# A nanobody against a universal stress protein

Our starting design is a nanobody that sits across two neighbouring surfaces of a universal stress protein from Alphaproteobacteria. CDR1 and CDR2 lie along a helix, while CDR3 reaches toward the target's strands and the loops beside them.

The target: MPSSRVFLVVVDDSPEMRAALRFACRRARSSGGQVALLRVIEPAEYQHFASIGNLMRQEARQAAEELLDRLAGEVNSVSGHMPVLYVREGDPREELIKVITEEPSISVLVLGADTGSKGPGPLVTALTGKYVGKLRVPVTIVPGSLTAEQIDQIT

The starting nanobody: QVQLQESGGGLVQAGGSLRLSCTASGRTSSIYIMGWFRQAPGKDREFVAAIGWRTGSTDNAGSVKGRFTISRDNAKNTVYLQMNSLKPEDTAVYYCAARGIRFSYSESAYDYWGQGTQVTVSS

Predicted starting complex, target first:
Amino acid sequence: MPSSRVFLVVVDDSPEMRAALRFACRRARSSGGQVALLRVIEPAEYQHFASIGNLMRQEARQAAEELLDRLAGEVNSVSGHMPVLYVREGDPREELIKVITEEPSISVLVLGADTGSKGPGPLVTALTGKYVGKLRVPVTIVPGSLTAEQIDQIT
Amino acid sequence: QVQLQESGGGLVQAGGSLRLSCTASGRTSSIYIMGWFRQAPGKDREFVAAIGWRTGSTDNAGSVKGRFTISRDNAKNTVYLQMNSLKPEDTAVYYCAARGIRFSYSESAYDYWGQGTQVTVSS
């Protein structure tokens, strides 16, 4: 009947990501849609460990897989479906745009905003500024300060 | 918020062996690589060996391959460096180091360092 919505969440281990994730899961459940998770692995830039790049890449990949496995369990529990999982390597801003471009089924991007004094975070900053012209989907920005109960009341 | 404590250094004759230990405390769930660096007098600090906390994969500097073995005991949050066939040129202060994982895209990752332990190899 209607096309299924796919809510993309860019994941890390931050509290604001958790708010975005719950919002996306709740919206997917109420709309019969799905959640997609993107983890971006950034290249090593630390002087002392840079010479062991293959070891660092292996560890970063394993850490990303463990994060995604944990979050997939949560997505399945809250949304009723296992998410689609993406792992990319590079700059999170660039890789996010690439995934949205390459995966036409993605219909909404959901981002968490840090509500502290340092601003909302690099992805929100980029996608409300320099990168906004590259978006083909709406963006929902979820304040990181929202509790699970507050999110449930609006979804 | 991770502290690293080395032990096991000392004086040993050429051809001998030593085992260094490094125990991590604090927020050890944030560690994804641990390893050893060394610094001889008048020289730059150099990489010795590293191990991936999750995979157990290792990498050794060419100068110590076949002689040094890095290993881990995740239950004790401890990394070991078994040093065999020691040479006078292995004399240095050995530093344990750890690389922490980034928790969020807005955080910077930190490297953690121990205080160092002296290894002296006499001829």

Numbering is sequential along each chain, without an antibody scheme. Nothing here is measured: the structures are computed, and every effect on binding is a judgment of a predicted interface.

Binder residues 53 to 55 hydrogen-bond to E59 on the target's helix, and in CDR3, Y105 lies among the target's V10, V11, V40, P92 and L123. We compare each variant with the best design so far, which we call the template.

## CDR1 and CDR2 along the helix

We begin with G52K, which is predicted to underperform the starting template by a wide margin. This CDR2 glycine only grazes the target's L55 and E59, and with lysine the model finds no convincing placement for the nanobody. Probably a long side chain has no room here.

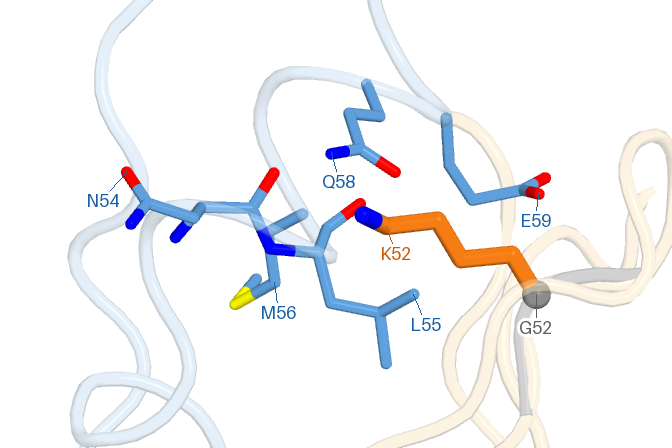
G52K laid onto the earlier pose near target L55 and E59, with the old side chain gray, the new one orange and target residues blue. Here and below, any dashes link polar atoms that lie close in one sampled model; only those that persist from model to model count as bonds in the text.

What Y32A and D59V together do to predicted binding is strengthen it. In CDR1, position 32 trades contact with target E59 for M56. In CDR2, position 59 moves from target I52 to L55, and valine plausibly suits that greasy surface better than a charge. We cannot divide the credit, and both enter the template.

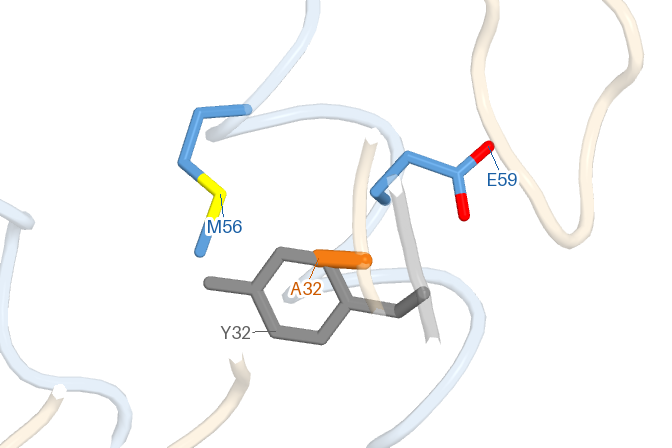
Y32A beside target M56 and E59.

## CDR3 and the target's strands

In the variant with A32Y, R102D and F103Y, the binder's predicted hold is much weaker. The restored tyrosine spreads along the helix, but position 103 loses its backbone pairing with target D13. Position 102 loses its salt bridge to target E42, which may repel the new aspartate.

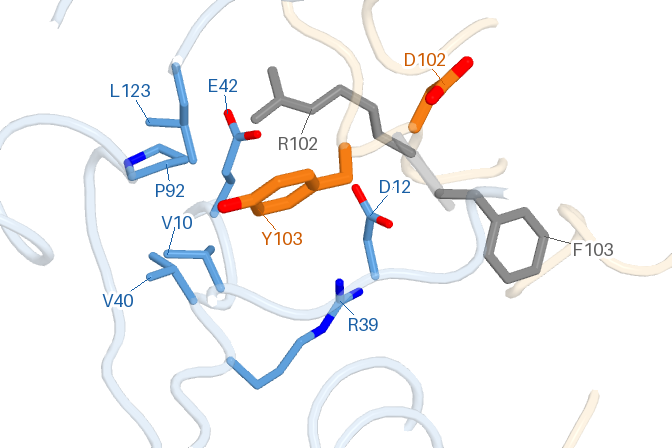
F103Y and R102D, with the old binder laid onto the new pose, near target D12, R39 and E42.

F103Y alone is predicted to match the template. The backbone pairing with target D13 survives, and a new hydrogen bond to that residue's backbone replaces one to R39. So this mutation by itself does not account for the previous loss. We keep phenylalanine.

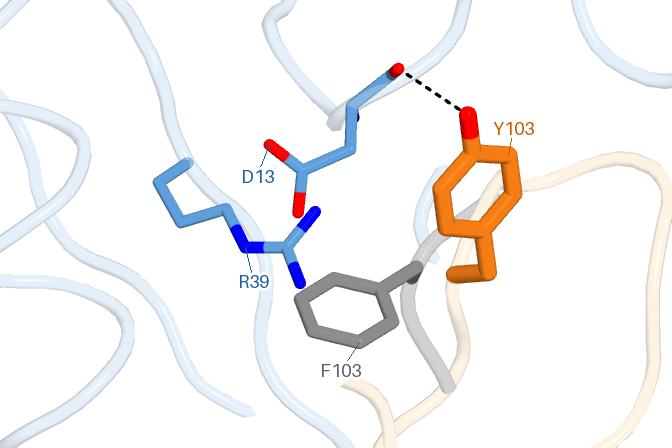
F103Y beside target D13 and R39.

Together, G56L, R99S and Y105T weaken predicted binding sharply. Leucine, like glycine, only skims target E59, and position 99 exchanges target M56 for F49. Threonine 105 touches just P122, giving up the tyrosine's hydrophobic pocket and its hydrogen bonds to the backbone of target V11 and V40. That is the likeliest cause, though it is not isolated.

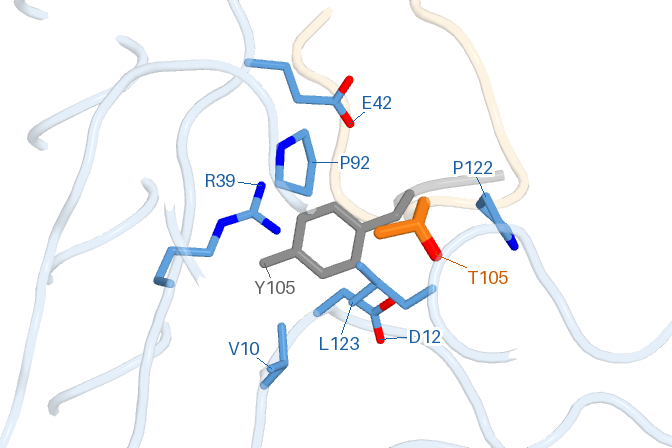
Y105T among target V10, D12, P92, P122 and L123.

With F103T, the modelled hold is stronger. Threonine keeps the backbone pairing with target D13, while the packing against D13 and the bond to R39 disappear. The contacts don't explain the gain, although threonine generally favors an extended backbone, which may help that pairing. It joins the template.

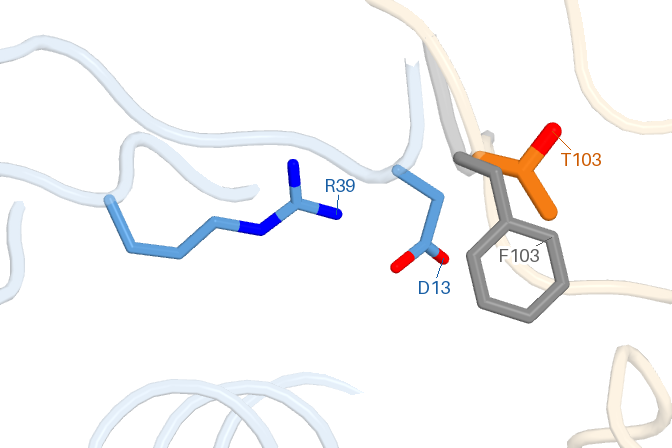
F103T beside target D13 and R39.

S106V is predicted to underperform this template. The CDR3 serine brushes target G121 and P122, whereas valine rests against P122, and the binder's R102 gains a salt bridge to E42. These added contacts leave the loss unexplained. Serine stays.

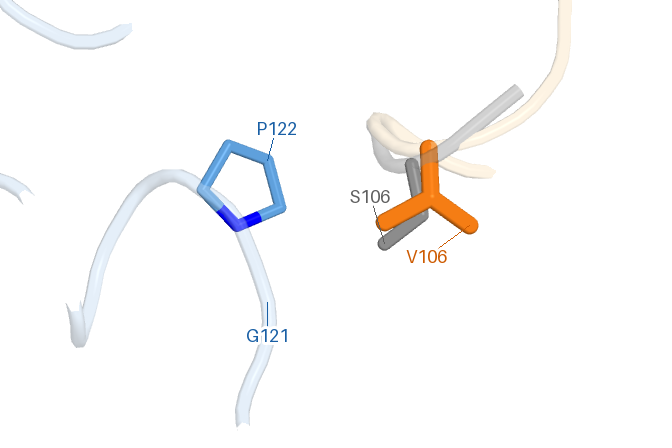
S106V beside target G121 and P122.

## Between the helix and E42

The computed effect of A32R with R99P is to weaken binding greatly. Arginine 32 gives up target M56 and scarcely reaches E59. Proline 99 still touches target Y46 and M56 but loses the hydrogen bond to Y46, and the binder's R102 leaves R39 and E42. Crowding at 32 or a distorted CDR3 could be responsible.

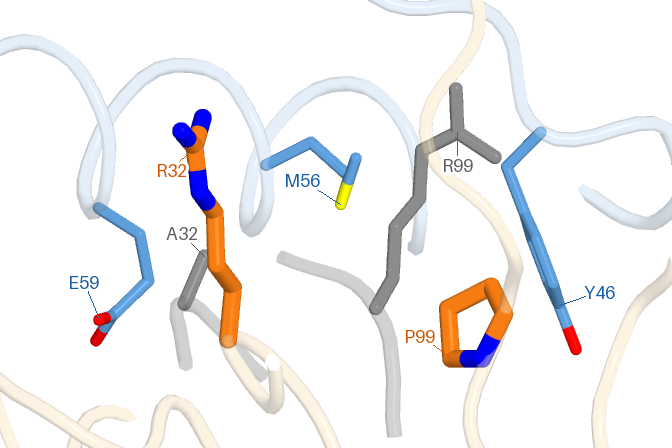
R99P and A32R near target Y46, M56 and E59.

In the R102M variant, the predicted hold is essentially unchanged. Methionine loses arginine's hydrogen bond to the target's V40 backbone, but still lies against E42 and bonds through its own backbone to R39. A long side chain seems sufficient here, even without charge. The template retains arginine.

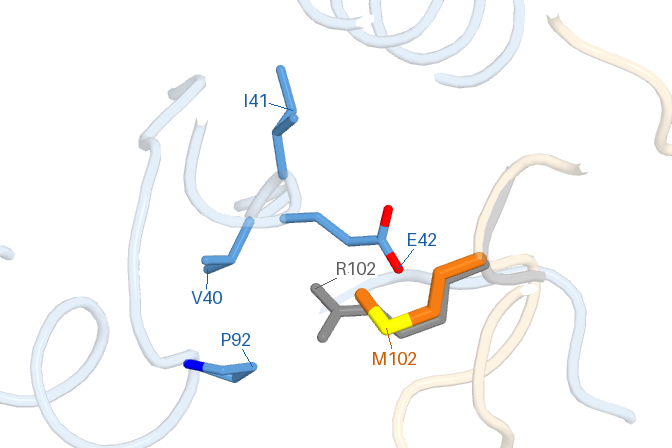
R102M near target V40 and E42.

The set I33L, G100E and R102K is predicted to outperform the template. In CDR1, leucine extends isoleucine's contact with target L55 to I52, M56 and E59. Glutamate 100, like glycine, only grazes target M56, though the binder's I101 now meets M56 and A60. Lysine 102 trades hydrogen bonds for a salt bridge to target E42. Fuller coverage of the helix may help, but no mutation is isolated, and we carry all three forward.

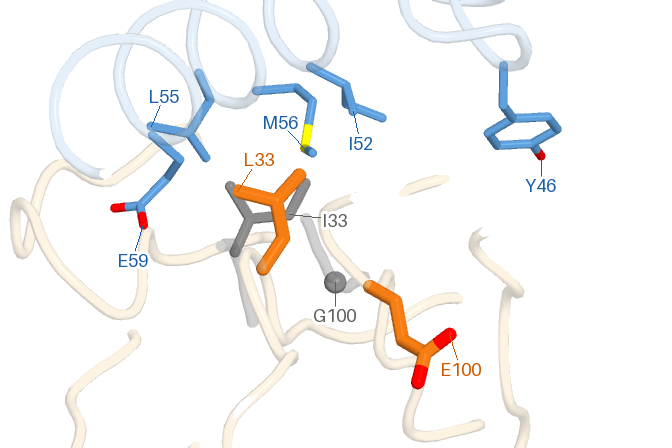
I33L and G100E near target I52, L55, M56 and E59.

V59Q with S104N leaves predicted binding about as it is. Glutamine keeps target L55 and adds S51. Asparagine shifts from target D12 to hydrogen-bond with the backbone of D13 and S14. Such exposed bonds may merely replace bonds to water, and we adopt neither mutation.

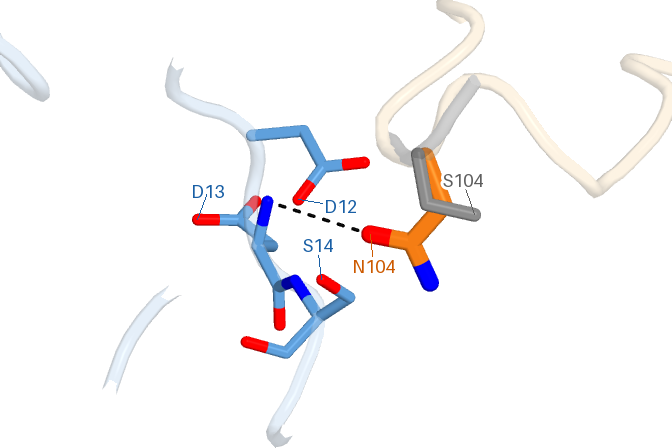
S104N beside target D12, D13 and S14.

In the variant combining K102P and Y105S, the computed hold is far weaker. Proline loses the salt bridge to target E42 and touches M56 instead. Serine abandons the tyrosine's pocket and just skims target E42. CDR3 appears to have slipped from its seat, and either mutation could contribute.

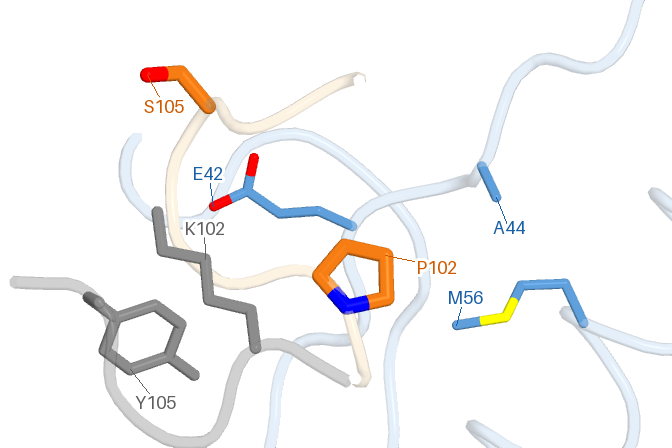
Y105S and K102P, with the old binder laid onto the new pose, near target E42, A44 and M56.

A32W is predicted to fall far short of the template. Tryptophan leaves target M56 for E59 and A63, while the binder's I101 loses M56 and its T55 loses Q58. This single mutation suggests that bulk at 32 disturbs the fit along the helix, consistent with the tyrosine and arginine variants.

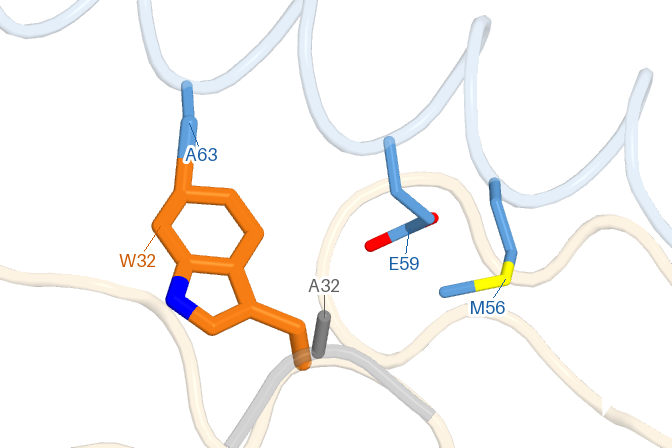
A32W near target M56, E59 and A63.

## The CDR3 pocket and the helix face

What Y105F does to modelled binding is weaken it. The ring stays in the pocket, but hydrogen bonds to target R39 and the backbone of V11 and V40 vanish. Since only a hydroxyl has been removed, we infer that the pocket rewards this polar group as well as the ring.

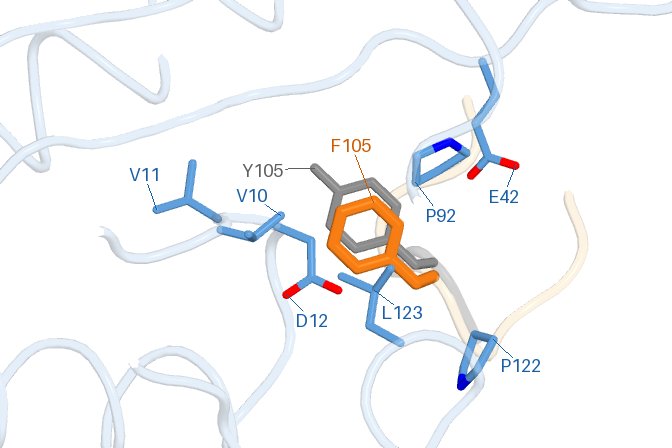
Y105F among target V10, V11, D12, P92 and L123.

With R54S, T55A and S106K, the expected hold is about the same. In CDR2, serine loses the salt bridge to target E66 but bonds to Q62, and alanine loses threonine's side-chain bond to E59. Both keep their backbone bonds to E59. Lysine 106 gains salt bridges to target E16 and D114, so gains and losses may cancel. The template stands.

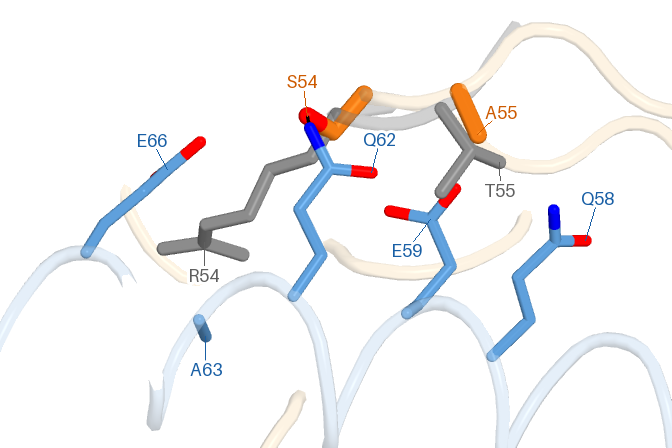
R54S and T55A along target Q58, E59, Q62 and E66.

K102Q with Y105F is predicted to trail the template by a long way. The hydroxyl's bonds disappear again, and glutamine loses target E42, making only a backbone bond to R39. The drop exceeds that of Y105F alone, suggesting that contact with E42 matters, at least once the hydroxyl is gone.

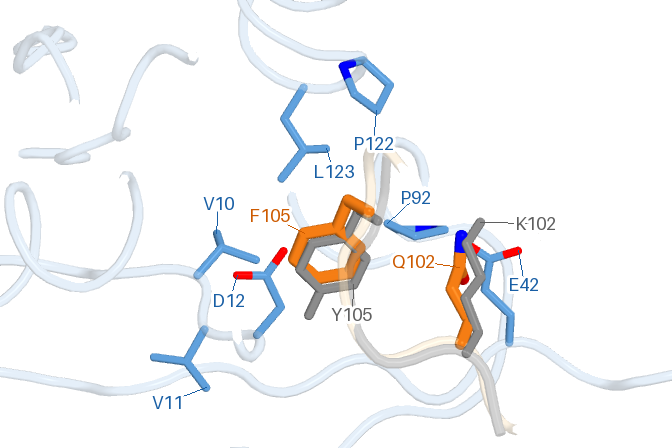
Y105F and K102Q near target V10, D12, E42 and L123.

L33F with S104N leaves computed binding roughly where it is. Phenylalanine still covers target I52, L55 and M56 but loses E59, and the binder's I101 shifts from M56 to E59. This time asparagine only brushes target D12 and S14, so its earlier hydrogen bonds look unreliable. We keep neither.

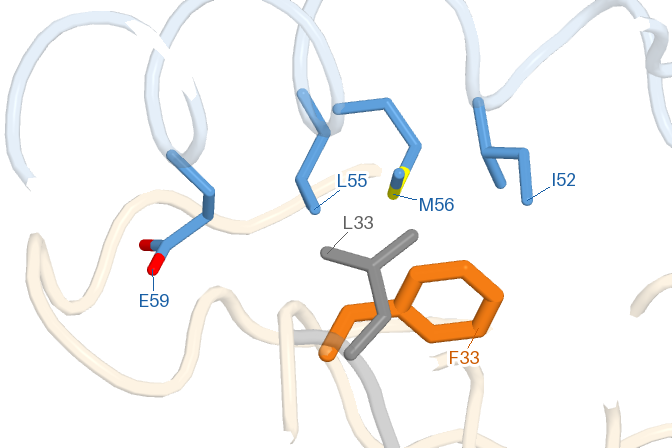
L33F against target I52, L55, M56 and E59.

## The whole interface

The best design carries Y32A, I33L, D59V, G100E, R102K and F103T. It is predicted to bind far better than the start, with a confidently modelled interface.

Its sequence: QVQLQESGGGLVQAGGSLRLSCTASGRTSSIALMGWFRQAPGKDREFVAAIGWRTGSTVNAGSVKGRFTISRDNAKNTVYLQMNSLKPEDTAVYYCAAREIKTSYSESAYDYWGQGTQVTVSS

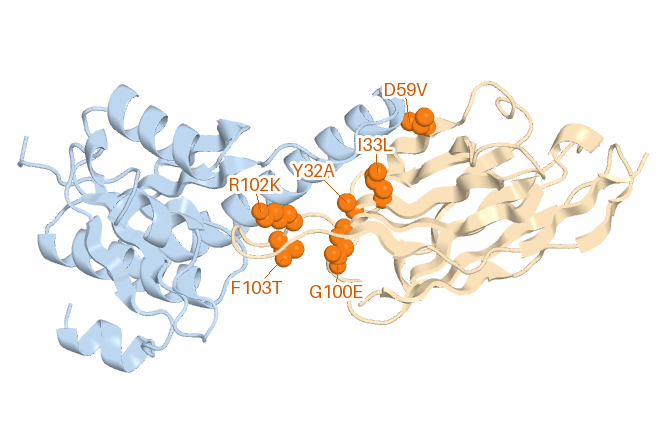
The final complex, with the target pale blue, the binder pale orange and side chains that differ from the start as orange spheres.

So what does this target want? In CDR3, the predictions favor tyrosine at 105, with its ring in the hydrophobic pocket and its hydroxyl available to the backbone of target V11 and V40. They favor threonine at 103, paired backbone to backbone with target D13, and a long side chain at 102 that reaches target E42, whether lysine, arginine or methionine.

Along the helix, they favor a small residue at binder position 32, a hydrophobic one at 33 against target I52, L55 and M56, and an uncharged one at 59, though the choices at 33 and 59 are never tested alone. CDR2 lies close, with glycine at 52 and backbone bonds from 53 to 55 to target E59.

The predictions argue against bulk at 32, lysine at 52, valine at 106 and any tested replacement of Y105. Proline at 99 or 102, and aspartate or glutamine at 102, are suspect, though seen only alongside other mutations. Added contacts do not by themselves make a better predicted binder.